# Side-chain preferences of a minibinder against a Mucorales RRM protein

The target was an RNA recognition motif (RRM) domain-containing protein from Mucorales fungi, possibly represented here by a single domain.

Target sequence: MLKQAASKMARPRSTFFRVSQKIPTMEHAREVVRALRSQGELVEYKFMRCPETRQYLRYGFVVYKQPENAEKVLEQRFIKVPPGIFKTACEVKVETAGSRS

The site comprised a helix, neighbouring strands and their loops. The binder was a helical miniprotein of 77 residues.

Starting binder: QRIKKMAKEALEIAFDNGGTRERTVERALKKKFYKFSDEFIKELASIAIKRLNEDESYETDFKKFKKDLKKLLKKFQ

A model of the two together, with the target as the first chain:
Amino acid sequence: MLKQAASKMARPRSTFFRVSQKIPTMEHAREVVRALRSQGELVEYKFMRCPETRQYLRYGFVVYKQPENAEKVLEQRFIKVPPGIFKTACEVKVETAGSRS
Amino acid sequence: QRIKKMAKEALEIAFDNGGTRERTVERALKKKFYKFSDEFIKELASIAIKRLNEDESYETDFKKFKKDLKKLLKKFQ
């Protein structure tokens, strides 16, 4: 009972995200951050790069300040990146970050 | 040359590991620039975050940041 109650009181703010397109430049990544930030204030985010080529991988991690916003985004699953620097439609898929939630 | 490369790398690291938590940027920068003191890394993170938060063009952010980096390197000679 106590362990279950403590676990259920934990509200994860960490999420994993995937991008539907290549991220060729930092300016493209900046638009992805803006889309994520449109859903709530971000405490932290991390974009992953290939260690050999230094090209952006199409995924990363984001921590929302408010757990309510992380929960909302996880329920919606997808965030659209507004038209702009991406030539074709770009979406960000948001998933749970891991077992710690 | 060397300052330009360092500025580019530092600014990219600070962006890639962004958000409101400066400590995350500091850890990432220390991994790349491990030979610099923790004090230097803390100030490097602070100026990189400051320039990225101005939300101007990359060219403008980079030019200002490179100038900041030159001053910081002289400070820690």

The target helix presented Met26, Ala29 and Val33 alongside charged Glu27, Arg30 and Arg34, while the strands contributed Val43 to Phe47 and Arg49. All structures and outcomes below were computed, and none was measured. Mutations always refer to the binder, and each variant was made from, and compared with, the best design so far.

## 1. Glu12→Trp and Gly19→Met

Glu12, in the binder's first helix, formed a salt bridge with target Arg49, and Gly19, in the following loop, grazed target Leu42 to Tyr45. The model indicated a greatly weakened interface. No reliable bound arrangement emerged, so the lost charge and the added bulk could not be told apart as causes.

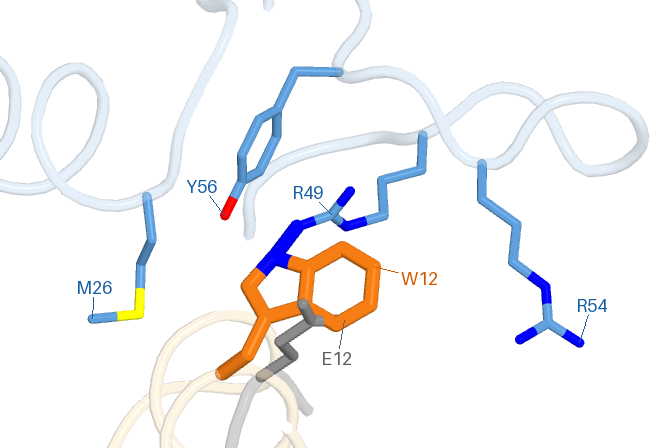
Glu12→Trp near target Met26, Arg49 and Tyr56, with the old side chain gray, the new one orange and target residues blue. Each close-up shows one of several predicted models, with close polar atoms joined by dashes; the discussion ignores those that don't recur across predictions.

## 2. Gly18→His and Gly19→Val

Loop residue Gly18 made a backbone hydrogen bond with target Tyr45, while Gly19 lay lightly against the same strand. All told, the variant was predicted to bind more weakly. His18 kept that bond and packed on Tyr45, and Val19 met target Glu44, but binder Phe15 lost its backbone bond to Tyr45. The added side chains may have disturbed a loop shape that glycine permits.

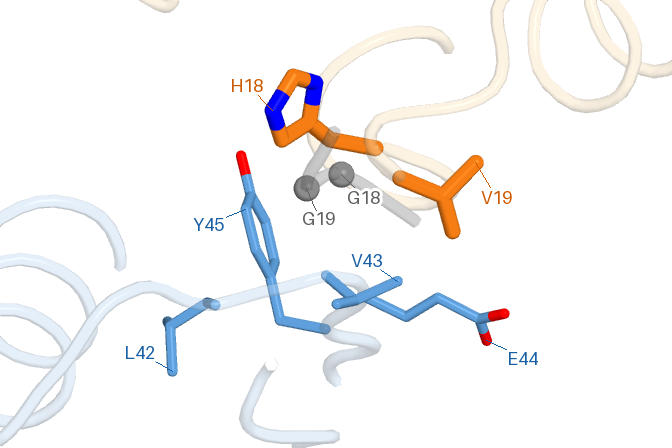
Gly18→His and Gly19→Val beside target Leu42 to Tyr45.

## 3. Phe15→Tyr and Asp16→Glu

In the first helix, Phe15 packed on target Met26, Ala29, Arg30, Val33 and Phe47. Asp16 engaged target Arg49 and Tyr56 and paired its backbone with Phe47. With these mutations, predicted binding weakened. Tyr15 hydrogen-bonded to Arg30 but left Ala29, Val33 and Phe47, and Glu16 lost the backbone pairing. A hydroxyl probably suited this largely nonpolar pocket poorly, although either change could have contributed.

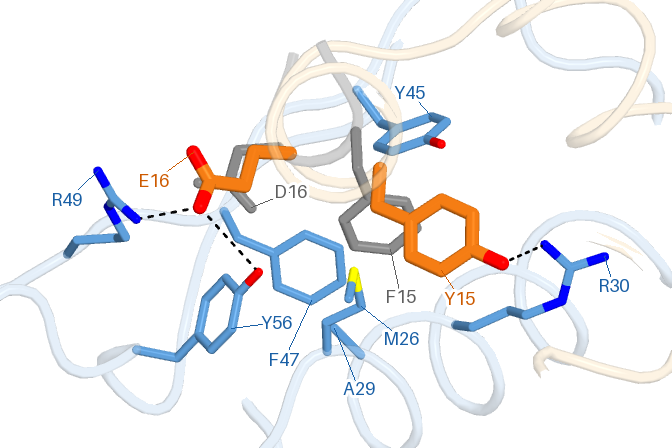
Phe15→Tyr and Asp16→Glu among target Met26, Arg30, Phe47, Arg49 and Tyr56.

## 4. Phe15→Trp and Arg21→Val

Phe15 occupied the pocket between the target's helix and strands, and loop residue Arg21 packed on target Val43 and formed a salt bridge with Glu44. The variant lost much of its predicted affinity. The model could not place it with confidence; an oversized ring and the removed salt bridge were both plausible causes.

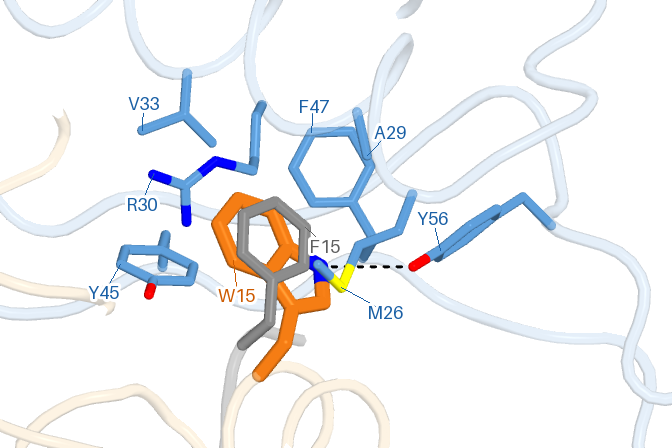
Phe15→Trp among target Met26, Ala29, Val33 and Phe47.

## 5. Phe15→Trp and Thr20→Met

The same replacement of pocket residue Phe15 accompanied a change at Thr20, whose backbone paired with target Val43. The combination was a large loss for predicted binding. Again no dependable complex was obtained, which cast suspicion on the shared tryptophan without isolating it.

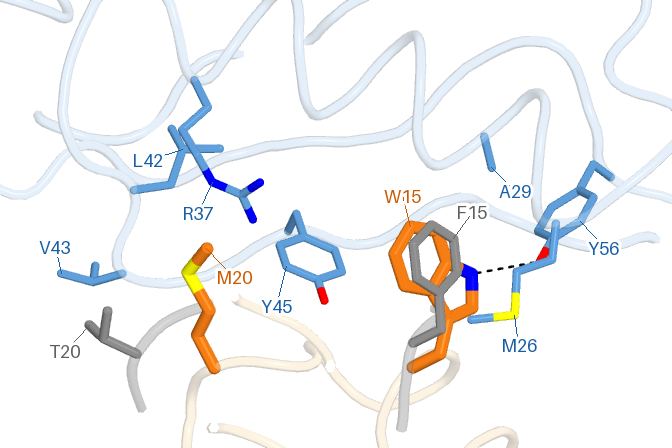
Phe15→Trp and Thr20→Met near target Met26, Leu42, Val43 and Tyr45.

## 6. Asp16→Glu and Leu52→Phe

Asp16 bonded to target Phe47, Arg49 and Tyr56, whereas Leu52, in the third helix, only brushed target Met26 and Arg30. So altered, the binder was expected to bind far less readily. Both side chains had grown, but without a credible bound structure the contacts offered no explanation.

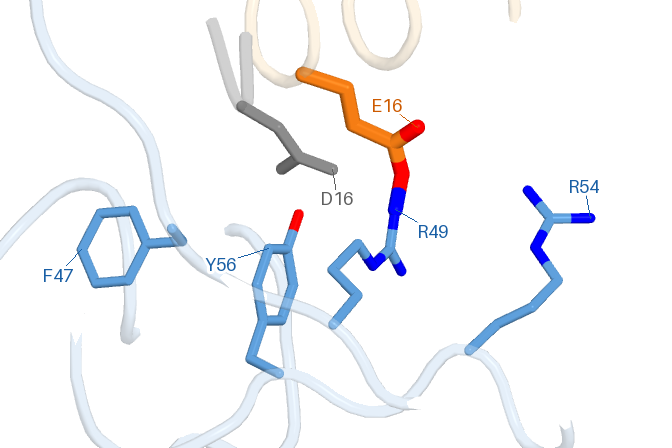
Asp16→Glu beside target Phe47, Arg49 and Tyr56.

## 7. Leu11→Trp and Thr20→Ser

Leu11, in the first helix, had no steady target contact, and Thr20 paired its backbone with target Val43. The model indicated a stronger interface, and this variant became the best design so far.

Trp11 packed on target Met26, while Ser20 retained Val43 and added hydrogen bonding to the backbone of target Leu42. Binder Glu12 exchanged its Arg49 salt bridge for packing on Met26, and binder Glu56 lost a backbone bond to target Arg30. Better cover of the nonpolar methionine, a closer fit of the loop, or both apparently outweighed these losses.

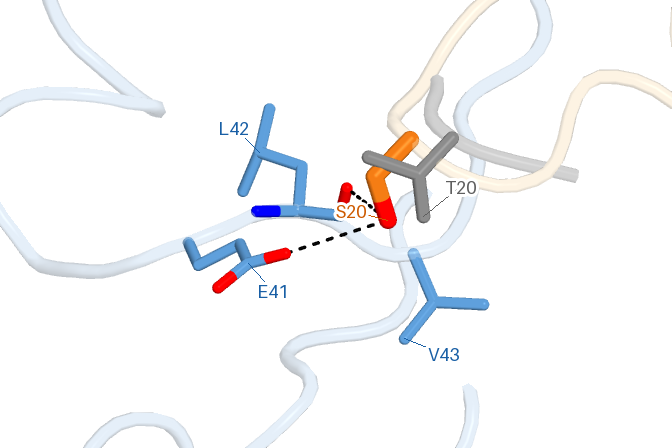
Thr20→Ser beside target Glu41, Leu42 and Val43.

## 8. Trp11→Phe and Tyr58→Glu

Trp11 rested on target Met26. Tyr58, in the fourth helix, now packed on target Met26, Glu27 and Arg30, with a backbone hydrogen bond to Glu27. Overall, the variant was predicted to bind more strongly, and both mutations were carried forward.

Phe11 and Glu58 each still touched Met26, and binder Asp55 gained a salt bridge with Arg30. That bridge may have helped, but the contacts explained the gain poorly, since Glu58 also brought a like charge close to Glu27.

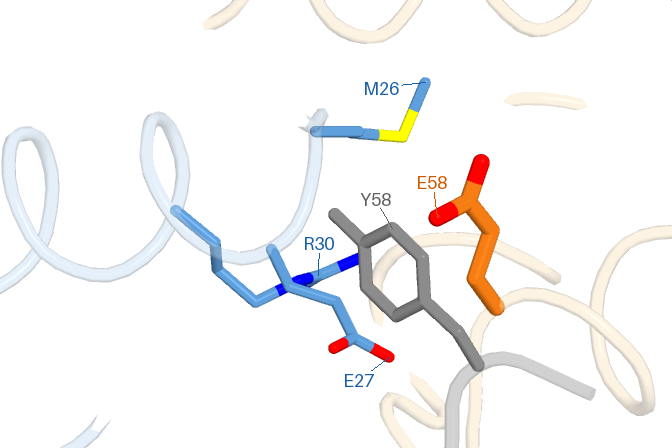
Tyr58→Glu beside target Met26, Glu27 and Arg30.

## 9. Phe15→Leu and Ser20→Ala

Phe15 filled its pocket, and Ser20 paired its backbone with target Leu42 and Val43. With these mutations, predicted binding weakened sharply. Ala20 preserved the pairing, whereas Leu15 packed only on target Met26 and Arg30, no longer reaching Ala29, Val33 or Phe47. An underfilled pocket was the likelier cause.

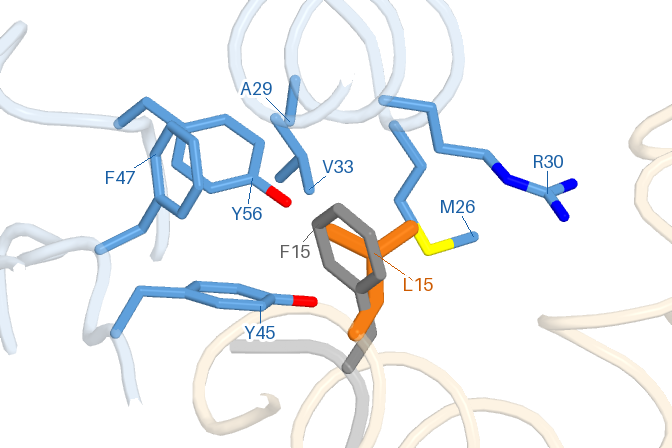
Phe15→Leu among target Met26, Ala29, Arg30, Val33 and Phe47.

## 10. Glu12→Leu and Gly19→His

Glu12 packed on target Met26 and Arg49, and Gly19 skimmed the target strand. The variant's predicted affinity fell steeply. Leu12 kept only Met26, and His19 scarcely touched target Glu44. Nearby, binder Ser20, Arg21 and Thr24 lost hydrogen bonds to target Leu42, Val43 and Glu44, respectively, suggesting that a side chain at position 19 had shifted the loop.

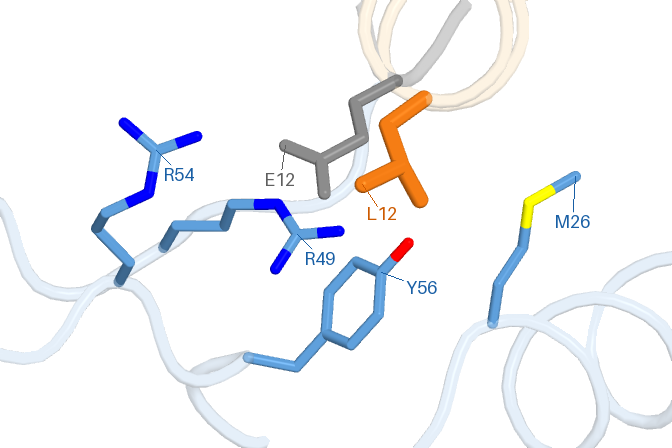
Glu12→Leu near target Met26, Arg49 and Tyr56.

## 11. Phe15→Met and Asp16→Glu

Phe15 reached target Val33 and Phe47 in the pocket, while Asp16 hydrogen-bonded to target Tyr56. The pair was a large loss for modelled binding. Met15 touched target Met26, Ala29, Arg30 and Tyr56 but missed Val33 and Phe47. Glu16 kept the Arg49 salt bridge but lost the Tyr56 hydrogen bond, and binder Glu58 left Met26. A flexible chain seemingly substituted poorly for the flat ring, though Glu16 may have shared responsibility.

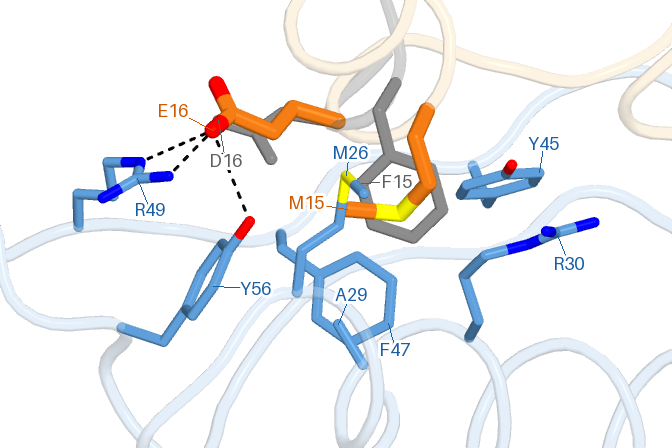
Phe15→Met and Asp16→Glu among target Met26, Ala29, Phe47, Arg49 and Tyr56.

## 12. Phe15→Val and Leu52→Asp

Phe15 spanned the pocket, and Leu52 now made a backbone hydrogen bond to target Arg30. Thus modified, the binder was predicted to engage the target much less readily. Asp52 added a salt bridge with Arg30, but Val15 packed only on target Met26 and Arg30, and binder Thr24 lost its bond to target Glu44. The new charge pair apparently could not offset a partly vacated pocket.

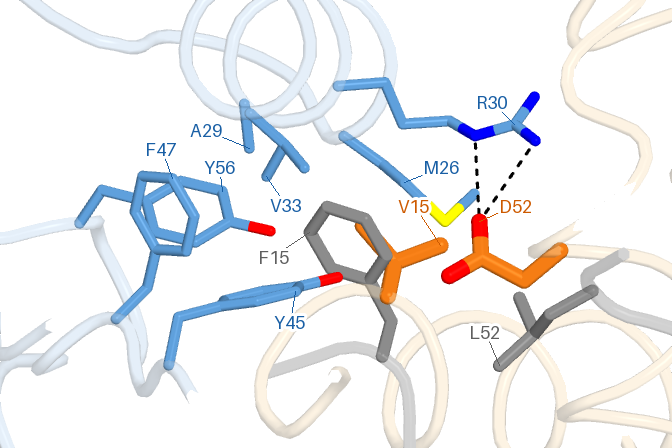
Phe15→Val and Leu52→Asp near target Met26, Arg30, Val33 and Phe47.

## 13. Gly18→Thr and Leu52→Ile

Gly18 and Leu52 made backbone hydrogen bonds to target Tyr45 and Arg30, respectively. The model pointed to a much weaker interface and gave no trustworthy placement. Both replacements branch close to the main chain and might have restricted its geometry, but no contacts were available to confirm this.

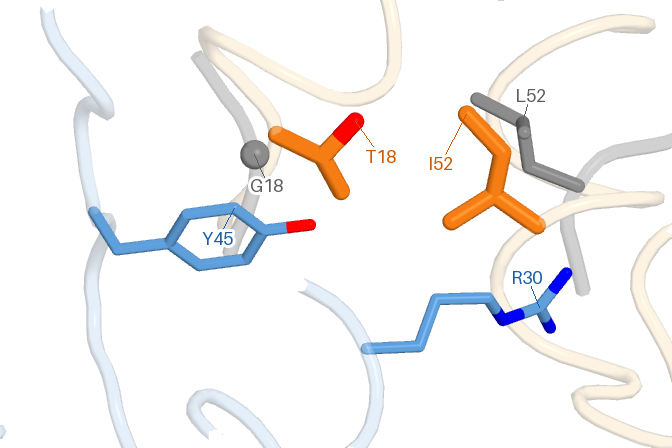
Gly18→Thr and Leu52→Ile near target Tyr45 and Arg30.

## 14. Phe15→Tyr and Asn17→Leu

Phe15 sat in its pocket, and loop residue Asn17 lightly touched target Tyr45 and Lys46. In all, the variant was predicted to bind far more weakly. Its position on the target was unresolved. The result agreed with the earlier Tyr15 variant, although Leu17 may also have disturbed the loop.

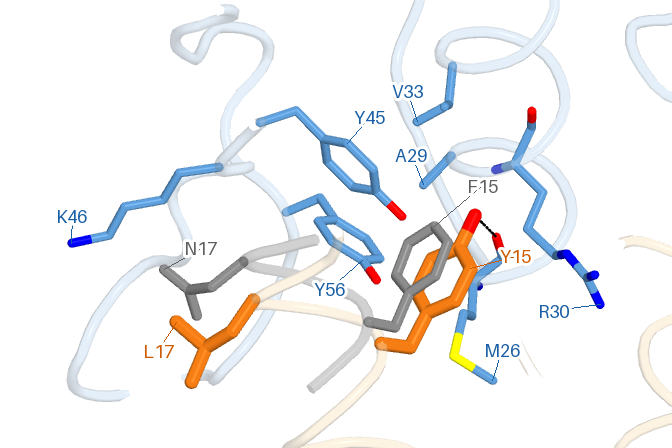
Phe15→Tyr and Asn17→Leu near target Met26, Arg30, Tyr45 and Lys46.

## 15. Phe15→Ile and Asp16→Glu

Phe15 contacted both the target helix and Phe47, and Asp16 bonded to target Phe47, Arg49 and Tyr56. With this pair, computed binding declined greatly. Ile15 packed only on target Met26 and Arg30, and Glu16 lost the hydrogen bond to Tyr56. Binder Leu52 and Glu58 gained contacts with Arg30, but these presumably could not compensate for the emptier pocket.

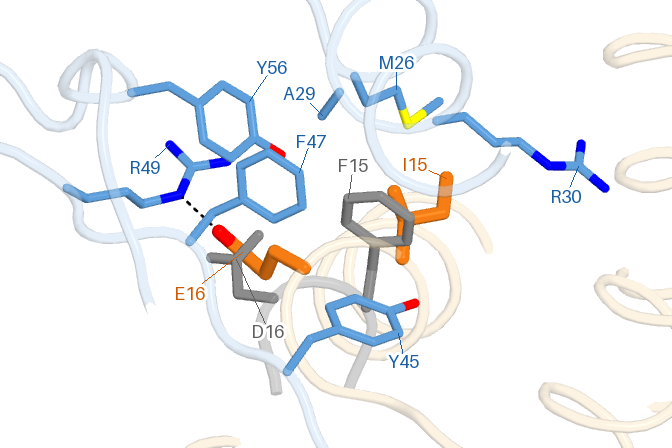
Phe15→Ile and Asp16→Glu among target Met26, Arg30, Phe47, Arg49 and Tyr56.

## 16. Phe11→Trp and Glu58→Met

Phe11 and Glu58 both packed on target Met26, with Glu58 close to the like-charged target Glu27. The variant gained predicted affinity and became the best design so far.

Trp11 remained on Met26, while Met58 packed on Met26, Glu27 and Arg30 and made a backbone hydrogen bond to Glu27. A neutral, flexible chain probably fitted this surface without charge repulsion. The design differed from variant 7 only at position 58, so the successive gains also implied a preference for methionine over tyrosine.

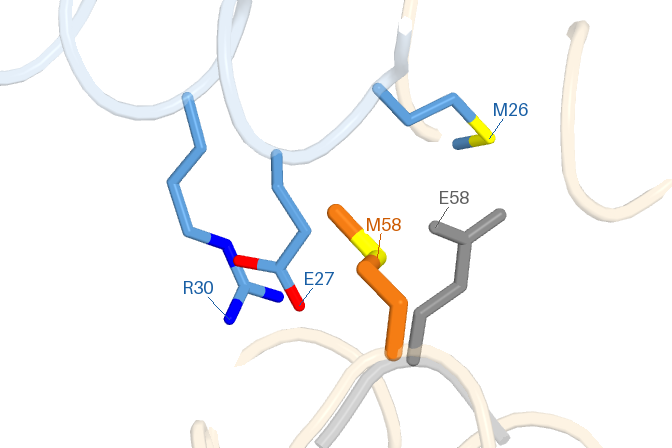
Glu58→Met beside target Met26, Glu27 and Arg30.

## 17. Lys31→Glu and Asp55→Gly

Lys31, in the second helix, had no steady target contact, whereas loop residue Asp55 formed salt bridges with target Arg30 and Arg34. The pair was roughly neutral for predicted binding and was not retained. Glu31 also made no lasting contact, and Gly55 only grazed the arginines. These salt bridges may have contributed little, as is common for charge pairs exposed to water.

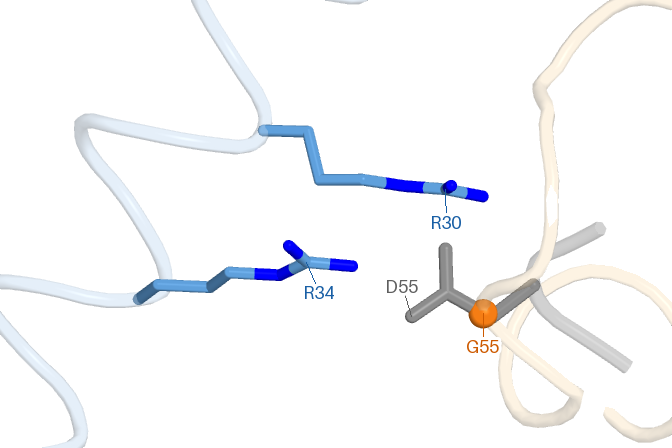
Asp55→Gly beside target Arg30 and Arg34.

## The best design and the target's preferences

Variant 16 was the best overall, carrying Leu11→Trp, Thr20→Ser and Tyr58→Met relative to the start. Its interface was confidently modelled, and its predicted binding was far better than that of the starting binder.

Final binder: QRIKKMAKEAWEIAFDNGGSRERTVERALKKKFYKFSDEFIKELASIAIKRLNEDESMETDFKKFKKDLKKLLKKFQ

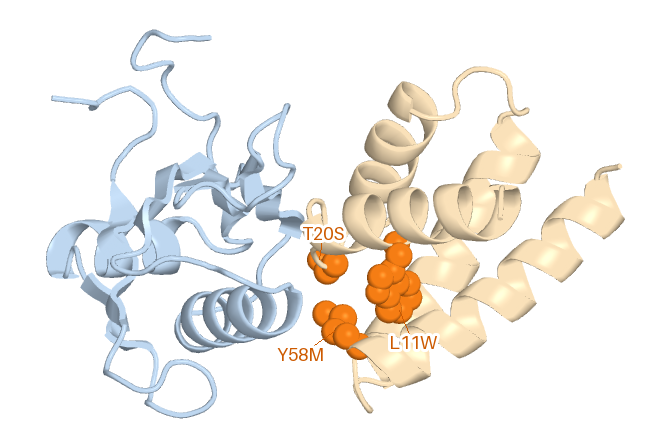
The final complex, with the target pale blue, the binder pale orange and side chains that differ from the start as orange spheres.

The predictions favored phenylalanine at binder position 15, against target Met26, Ala29, Arg30 and Val33. Every variant with an aliphatic, larger or more polar residue there fared worse, although each carried a second mutation. Around target Met26, they favored an aromatic residue at position 11 and methionine at position 58.

Along the target strand, the predictions favored short, acidic Asp16 beside Arg49 and Tyr56, and a compact loop of Gly18, Gly19 and Ser20, with backbone bonding to Leu42, Val43 and Tyr45. Binder Arg21, Thr24 and Arg27 supplied polar partners for target Glu44, though their individual value was not established.

Changes to avoid, on the evidence of these paired mutations, were replacing Phe15, lengthening Asp16, adding side chains at the loop glycines and making Glu12 hydrophobic. Overall, the predictions favored close nonpolar packing and intact backbone hydrogen bonds over additional salt bridges to the arginines of the target helix.